# Substitutions in a minibinder against a Lachnospiraceae histidine kinase

The surface this minibinder covered was mostly helical, with charged and polar side chains at one end and a partly hydrophobic patch beside a short loop at the other. It belongs to a putative sensory box histidine kinase/response regulator from Lachnospiraceae, and the sequence may represent just one domain.

Target: MEFIDVLIKMEIDPQETIRRFCQNESLLKKYLLRFRDEATYPSLKKAIEEKDYKEIETCAHTLKGLSANLGMNNLSKRCAYIVDAVRNNTYDNLDEMFAKVEEEYDRLRECLKELE

Starting binder, 94 residues: NRQDRPEIAELILDIRDYLAFMRMLIEDIREDLREARRRIEEGGDEEEIRQIIRDIVHLFIIARDQFIAFLGALVRLPEAVPRARRNARRERRQ

Co-folded model of the target and the binder:
């Protein structure tokens, strides 16, 4: 599958994101593949399991920024909901919100296998 | 003040995450510089060396764009803090 087709499947805007990376598809691909092993998602998952709300806020905010930098706007938005919830001390739906983050993260990782 | 706290906290976390991203870009630039130097010293392929240098230049451009975003966040941070303190002071005097 062509690189641009993988970006479309991931729901990443190819023109916007490739332009952000100086029209350097090889460099963008490097950072996309590095995202698979980036430690913030596992740290967020652990923080959710431990109900460490301060750590949840920090990890979710970091994952929001990392995913936005790569054009993963759906993941970034789902992380933003968690950040907002923690800041408003509304914890009842965090597990559901994280399930949405996990769903999108897993979908993105599956798409990234095509860039191997 | 509760109304101002989420805005200030968001800006501080944005700045922190920007700095972490910038550190990563700088580390990648430093690694690429070491690799380019190594290949030059070993008489390596000229085109591969030029590609490493192009990647370094592109990393600097990405870092420039992130720096501009960082400056935008810093400008907003001082404005948010003084407004919150002024409002709290006026309420206490009442």
């Amino acid at each position: 599958m062509e690189f641009i087709d993988v970006l479309i499947k991931m729901e990443i805007d190819p023109q916007e994101t490739i332009r952000r990376f100086c029209q350097n598809e090889s460099l963008l691909k490097k950072y996309l593949l590095r995202f698979r092993d980036e430690a913030t998602y596992p740290s967020l998952k652990k923080a959710i399991e431990e109900k460490d709300y301060k750590e949840i806020e920090t990890c979710a905010h970091t994952l929001k920024g990392l995913s936005a930098n790569l054009g993963m706007n759906n993941l970034s938005k789902r992380c933003a909901y968690i950040v907002d919830a923690v800041r408003n001390n509304t914890y009842d739906n965090l597990d559901e919100m994280f399930a949405k983050v996990e769903e999108e993260y897993d979908r993105l990782r599956e798409c990234l296998k095509e860039l191997e | 003040n509760r109304q101002d706290r989420p805005e200030i906290a968001e800006l501080i976390l944005d700045i922190r995450d920007y700095l972490a991203f910038m550190r990563m870009l700088i580390e990648d630039i430093r690694e690429d510089l070491r690799e380019a130097r190594r290949r030059i010293e070993e008489g390596g392929d000229e085109e591969e060396i030029r590609q490493i240098i192009r990647d370094i230049v592109h990393l600097f451009i990405i870092a420039r764009d992130q720096f501009i975003a960082f400056l935008g966040a810093l400008v907003r941070l001082p404005e948010a803090v003084p407004r919150a303190r002024r409002n709290a002071r006026r309420e206490r005097r009442q």

All structures and binding effects here were predicted by computer, not measured. Each design was built on and compared with the baseline, the best design up to that point. Substitutions always refer to the binder.

## E10Y/L13T

Binder E10 hydrogen-bonded to target H61 and formed salt bridges with K64 and R87, while binder L13 lay against target E57 and H61. The design ranked worse and was dropped. Tyrosine kept only packing on target R87, and threonine only on H61, so lost polar bonds and reduced coverage may both have mattered.

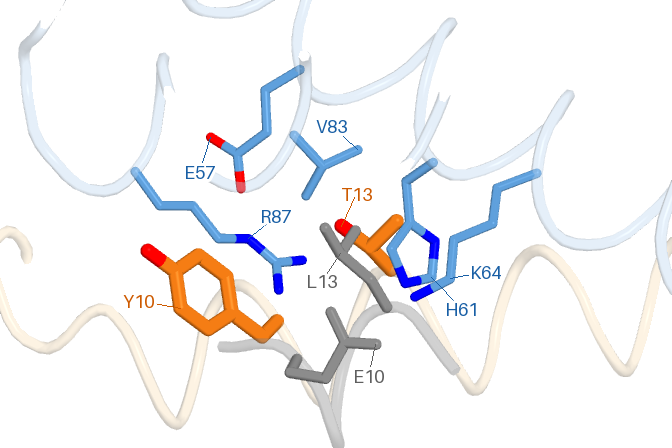
E10Y/L13T near target E57, H61, K64 and R87, with old side chains gray, new ones orange and target residues blue. Only one of the repeated predictions is pictured each time, with dashes for its possible hydrogen bonds; the text follows the consensus of the predictions, so the two can differ.

## D17I/F21W

Binder D17 hydrogen-bonded to target H61 and T62, and binder F21 grazed target N69. By the model, this pair was less likely to bind and was discarded. Isoleucine packed on target H61, T62 and G65, and tryptophan on L66 and N69, apparently without repaying the lost hydrogen bonds.

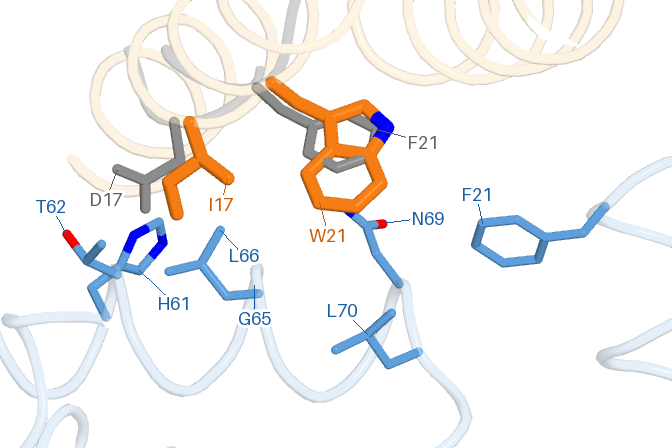
D17I/F21W near target H61, T62, G65, L66 and N69.

## D14R/R16N/F21Q

Binder D14 hydrogen-bonded to target H61, while binder R16 and F21 brushed target T58 and N69, respectively. The ranking hardly moved, so the baseline stayed. The new glutamine bonded to target N69, perhaps offsetting an arginine placed near the like charge of target K64 and the loss of binder E10's salt bridge to that lysine.

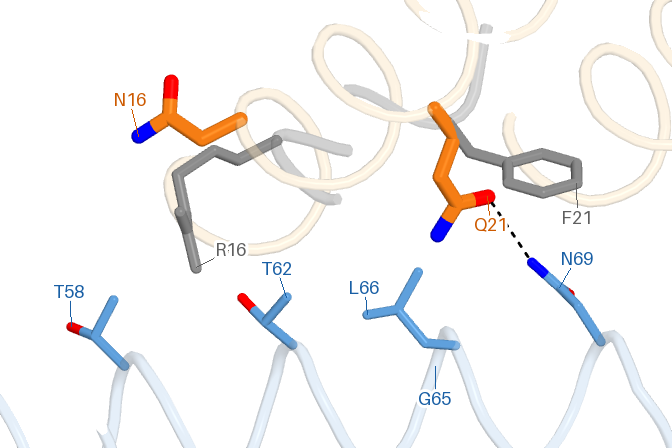
F21Q/R16N near target T58, L66 and N69.

## L13M/D14E/L59I/I62R

Binder L13 and D14 both touched target H61, binder L59 rested on target L27 and Y31, and binder I62 met target F21. The result was inferior by the score and was set aside. Methionine added target T58, but glutamate lost the H61 bond, isoleucine lost Y31, and arginine brought charge against target F21. Any of those three could have hurt.

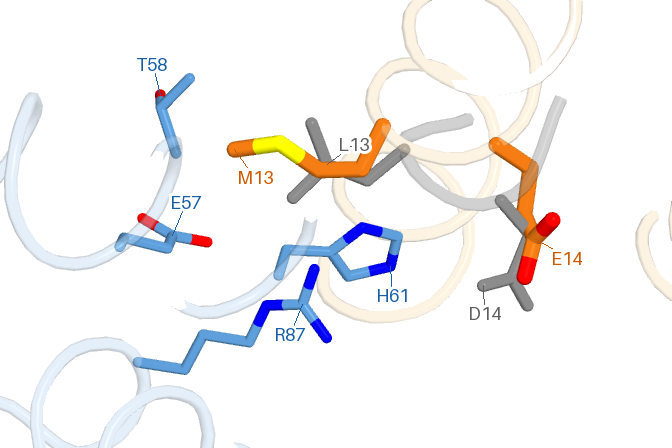
L13M/D14E near target E57, T58 and H61.

## A9S/H58S

Binder A9 only skimmed target R87, and binder H58 packed on target C22 and N24, hydrogen-bonding to the latter. This design ranked better and became the baseline. Binder S9 bonded to target E57, and S58 preserved histidine's contacts, possibly fitting the loop more easily. Binder F21 also gained packing on target Y31.

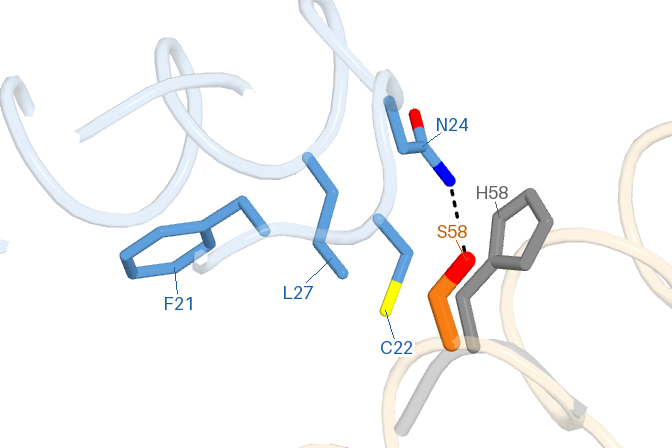
H58S near target C22 and N24.

## E10Q/R16L/D17E/L25A

Binder E10 and D17 held target H61 and nearby residues, binder R16 grazed target T58, and binder L25 leaned on target Y31. Expected to be a weaker binder, the design was not kept. Glutamine retained the H61 bond without the salt bridges, the longer glutamate lost both of aspartate's hydrogen bonds, and alanine scarcely reached Y31. These losses probably added up.

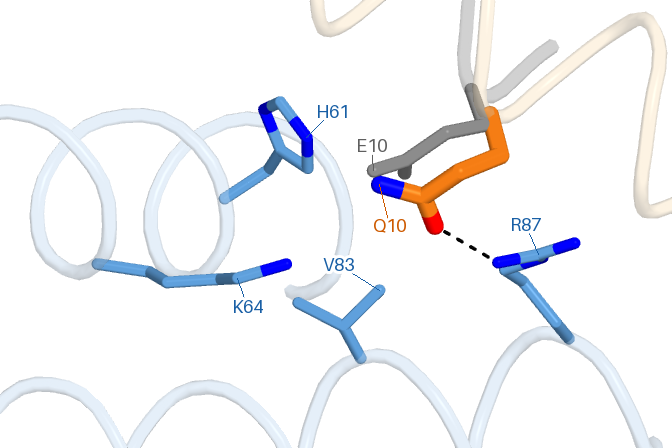
E10Q near target H61, K64 and R87.

## R5W/L13K/F21T/I61Y

Binder R5 had no stable partner, binder L13 covered target E57 and H61, binder F21 touched target Y31 and N69, and binder I61 met target C22. The design ranked far worse and was abandoned. Lysine gained a salt bridge to target E57 and tyrosine kept C22, but threonine shed most of phenylalanine's packing. The contacts did not clearly explain so large a drop.

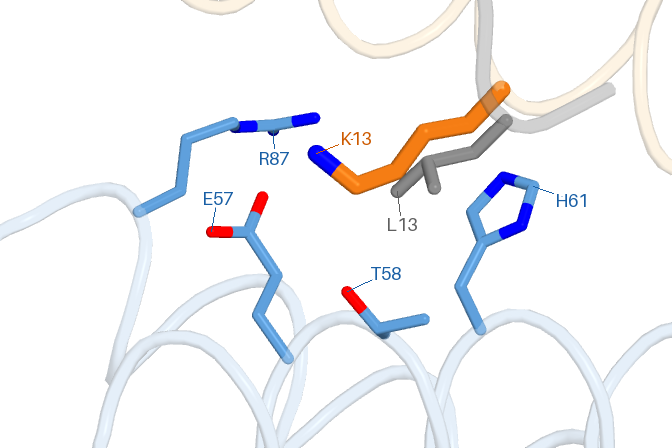
L13K near target E57 and H61.

## L59S/Q66A

Binder L59 sat on target L27 and Y31, and binder Q66 lightly touched target N69. The model judged this version less likely to bind, leaving the baseline unchanged. Serine barely reached L27 and alanine made no lasting contact. Uncovering the hydrophobic patch was the likelier cost.

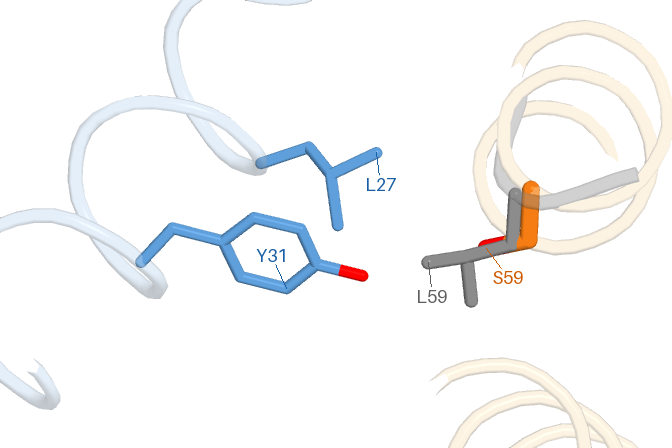
L59S near target L27 and Y31.

## R2Q/P6N/L25Y/A36L

Binder R2 and A36 had no regular partners, binder P6 grazed target R87, and binder L25 packed on target Y31. Superior by the score, this design became the baseline. Binder Q2 bonded to the backbone of target R87, binder N6 packed on R87 and bonded to N88, and tyrosine kept Y31. Binder F21 shifted onto target G65 and L66, and binder Q51 bonded to target N24. The added hydrogen bonds plausibly helped, though no substitution was isolated.

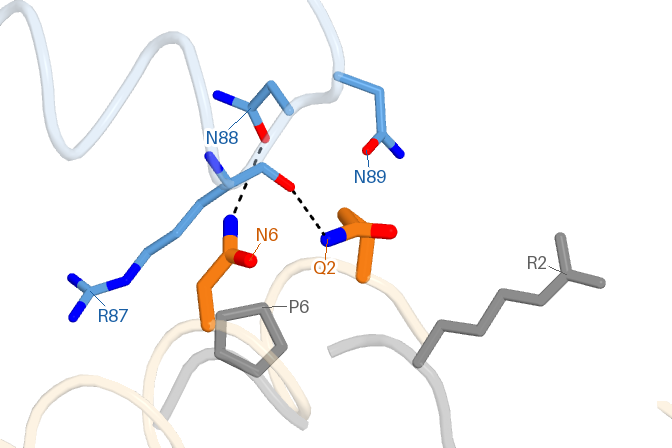
P6N/R2Q near target R87, N88 and N89.

## E27R/E79I/P82R

None of binder E27, E79 and P82 touched the target consistently. The design ranked better, and all three substitutions were carried forward. The contacts offered no explanation: the only change put binder R27 near the like charge of target R34.

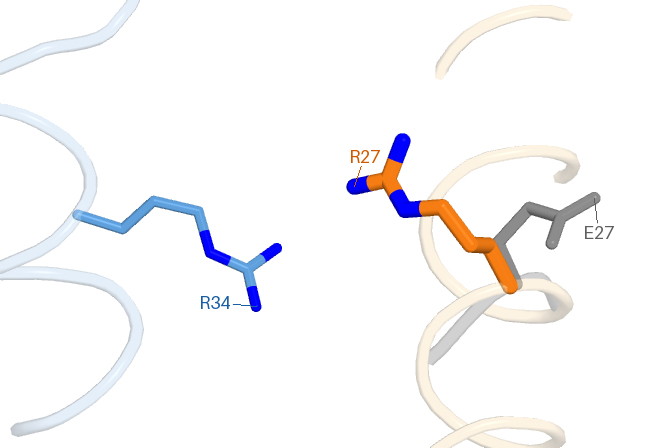
E27R near target R34.

## S9K/L59F

Binder S9 now only brushed target E57 and R87, while binder L59 still covered target L27 and Y31. The pair was expected to be a much weaker binder and was rejected. Lysine formed a salt bridge with E57 and phenylalanine kept both partners, but binder N6 lost its bond to target N88 and binder F21 left target G65. Extra bulk may have disturbed the fit.

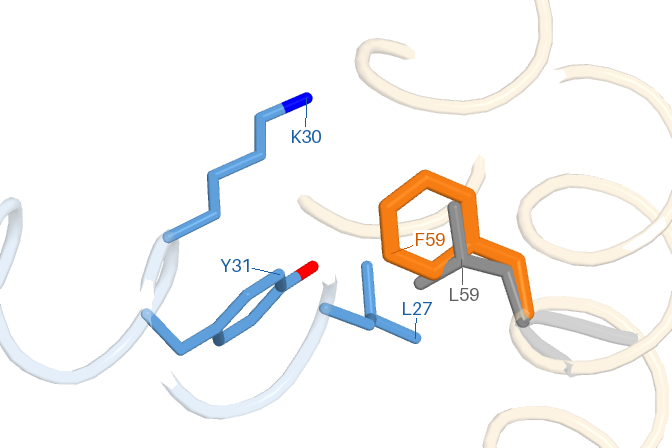
L59F near target L27, K30 and Y31.

## L13N/M24Y/D55S/I62V

Binder L13, M24 and I62 packed on target E57 and H61, Y31, and F21, respectively, and binder D55 bonded to target N24. This combination ranked worse and went no further. Tyrosine added a bond to target R34 and valine kept target F21, but asparagine lost E57. Target N24 lost its bonds from binder positions 51 and 55, a plausible cost.

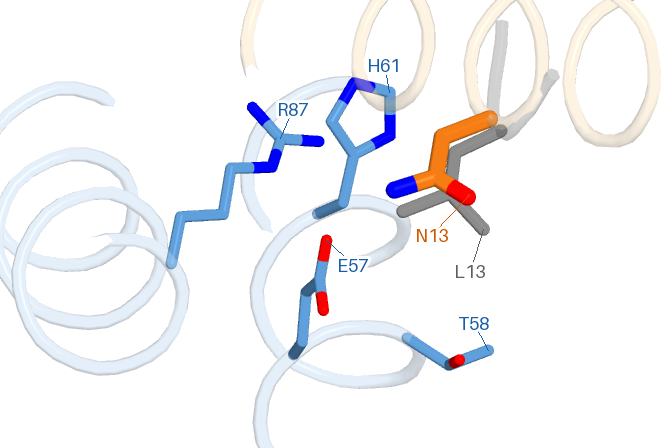
L13N near target E57 and H61.

## D28N/D55L/S58E/L59I

Binder D28 bonded to target Y31 and formed a salt bridge with R34, binder D55 and S58 bonded to target N24, and binder L59 covered target L27 and Y31. By the model, the result was far less likely to bind, so the baseline held. Binder E31 took over the salt bridge and E58 kept a bond to N24, but positions 51 and 55 lost theirs, and binder I59 and M24 no longer packed on target Y31. Both sites probably suffered.

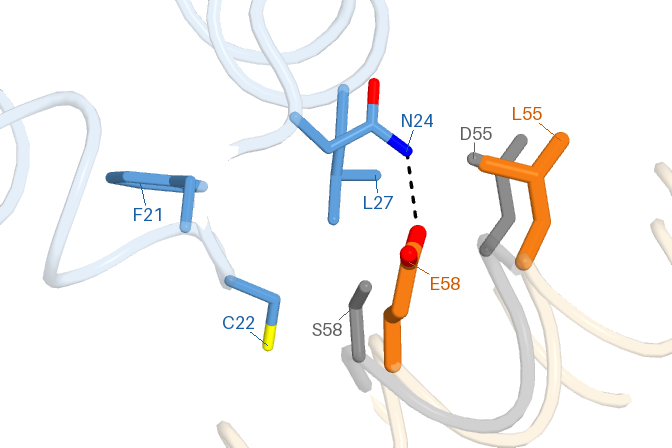
S58E/D55L near target C22, N24 and L27.

## R16Y/F21Y/S58W

Binder R16 grazed target T58, binder F21 lay on target G65 and L66, and binder S58 touched target C22 and bonded to N24. The design was far inferior by the score and was discarded. Binder Y16 found no stable partner, and Y21 bonded to the backbone of target L66 but left G65. Tryptophan lost the N24 bond and may have crowded the loop.

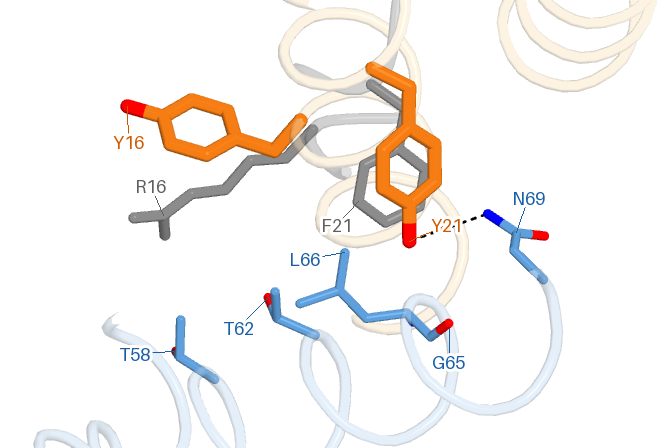
F21Y/R16Y near target T58, G65 and L66.

## Q2E/I62A

Binder Q2 bonded to the backbone of target R87, and binder I62 packed on target F21. The design ranked much worse and was dropped. Glutamate lost that bond, binder N6 let go of target N88, and alanine no longer reached target F21. Both ends of the interface seem to have loosened.

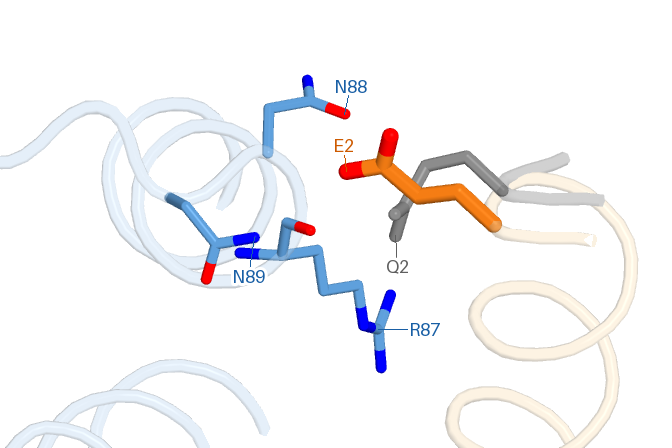
Q2E near target R87, N88 and N89.

## S9A/R93N

Binder S9 skimmed target E57 and R87, and binder R93 had no steady partner. The two designs were about level by the score, and the baseline remained. Alanine packed on R87, suggesting that serine's hydroxyl was dispensable here.

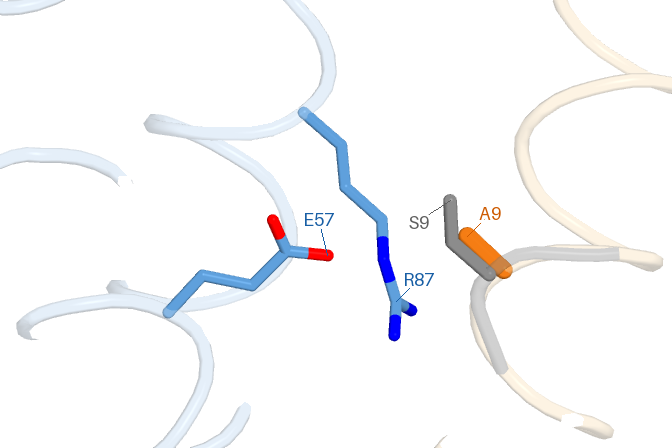
S9A near target E57 and R87.

## L13K/R16P

Binder L13 lay against target E57 and H61, and binder R16 brushed target T58. This pair was expected to be a weaker binder and was not adopted. Lysine kept leucine's partners and bonded to T58, but binder E10 lost packing on target R87. Proline, which lacks a backbone NH, may also have strained the helix.

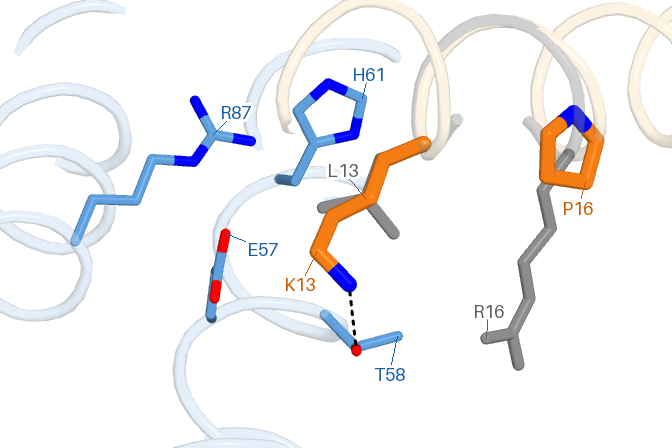
L13K/R16P near target E57, T58 and H61.

## S58N/Q66A/A69K

Binder S58 touched target C22 and bonded to N24, binder Q66 grazed target N69, and binder A69 had no stable contact. The design ranked worse, so the baseline stood. Asparagine kept serine's contacts, but binder Q51 and N6 lost their bonds to target N24 and N88. New bonds to target E57 and N69 apparently did not compensate.

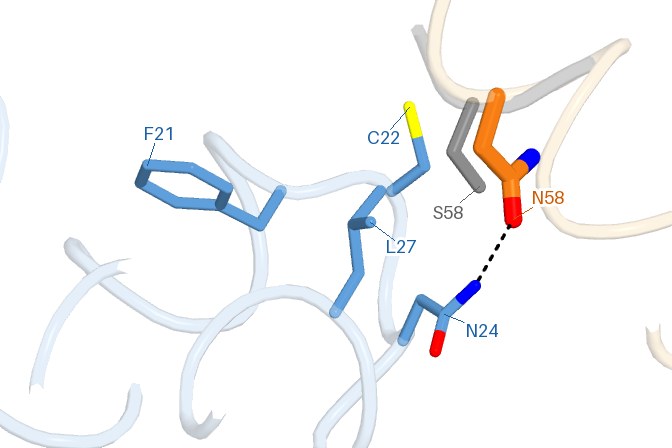
S58N near target C22 and N24.

## What this target wants from a binder

The best design combined A9S/H58S, R2Q/P6N/L25Y/A36L and E27R/E79I/P82R. It ranked far better than the start, with a confidently predicted interface.

Final binder: NQQDRNEISELILDIRDYLAFMRMYIRDIREDLRELRRRIEEGGDEEEIRQIIRDIVSLFIIARDQFIAFLGALVRLPIAVRRARRNARRERRQ

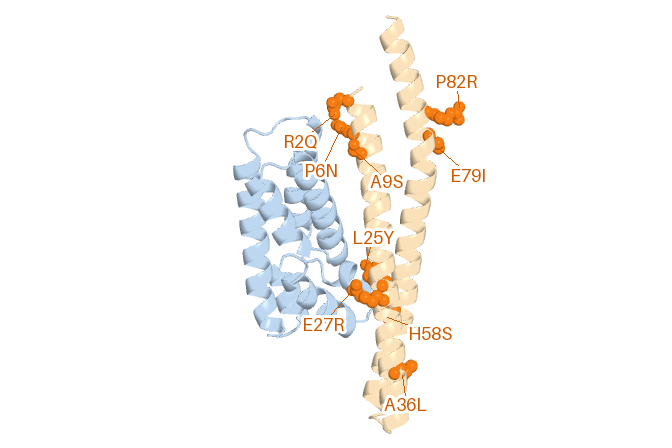
The final complex, with the target pale blue, the binder pale orange and side chains differing from the start as orange spheres.

Since substitutions always came in groups, preferences at single positions are inferences. Along the first helix, the predictions favor amides at binder positions 2 and 6 for target R87 and N88, glutamate at 10 for target H61, K64 and R87, and aspartate at 17 for target H61 and T62. Binder L13 supplies hydrophobic cover for target H61, and every design replacing it ranked worse. Binder F21 rests on target G65 and L66, binder M24 and Y25 pack on target Y31, and binder D28 bonds to Y31 and R34.

On the second helix, the predictions favor polar Q51, D55 and a small S58 around target N24, with hydrophobic L59 on target L27 and Y31, I61 on target C22 and I62 on target F21. They argue against enlarging binder position 58, reshaping L59 or I62, and trading established hydrogen bonds for extra packing or a lysine salt bridge to target E57.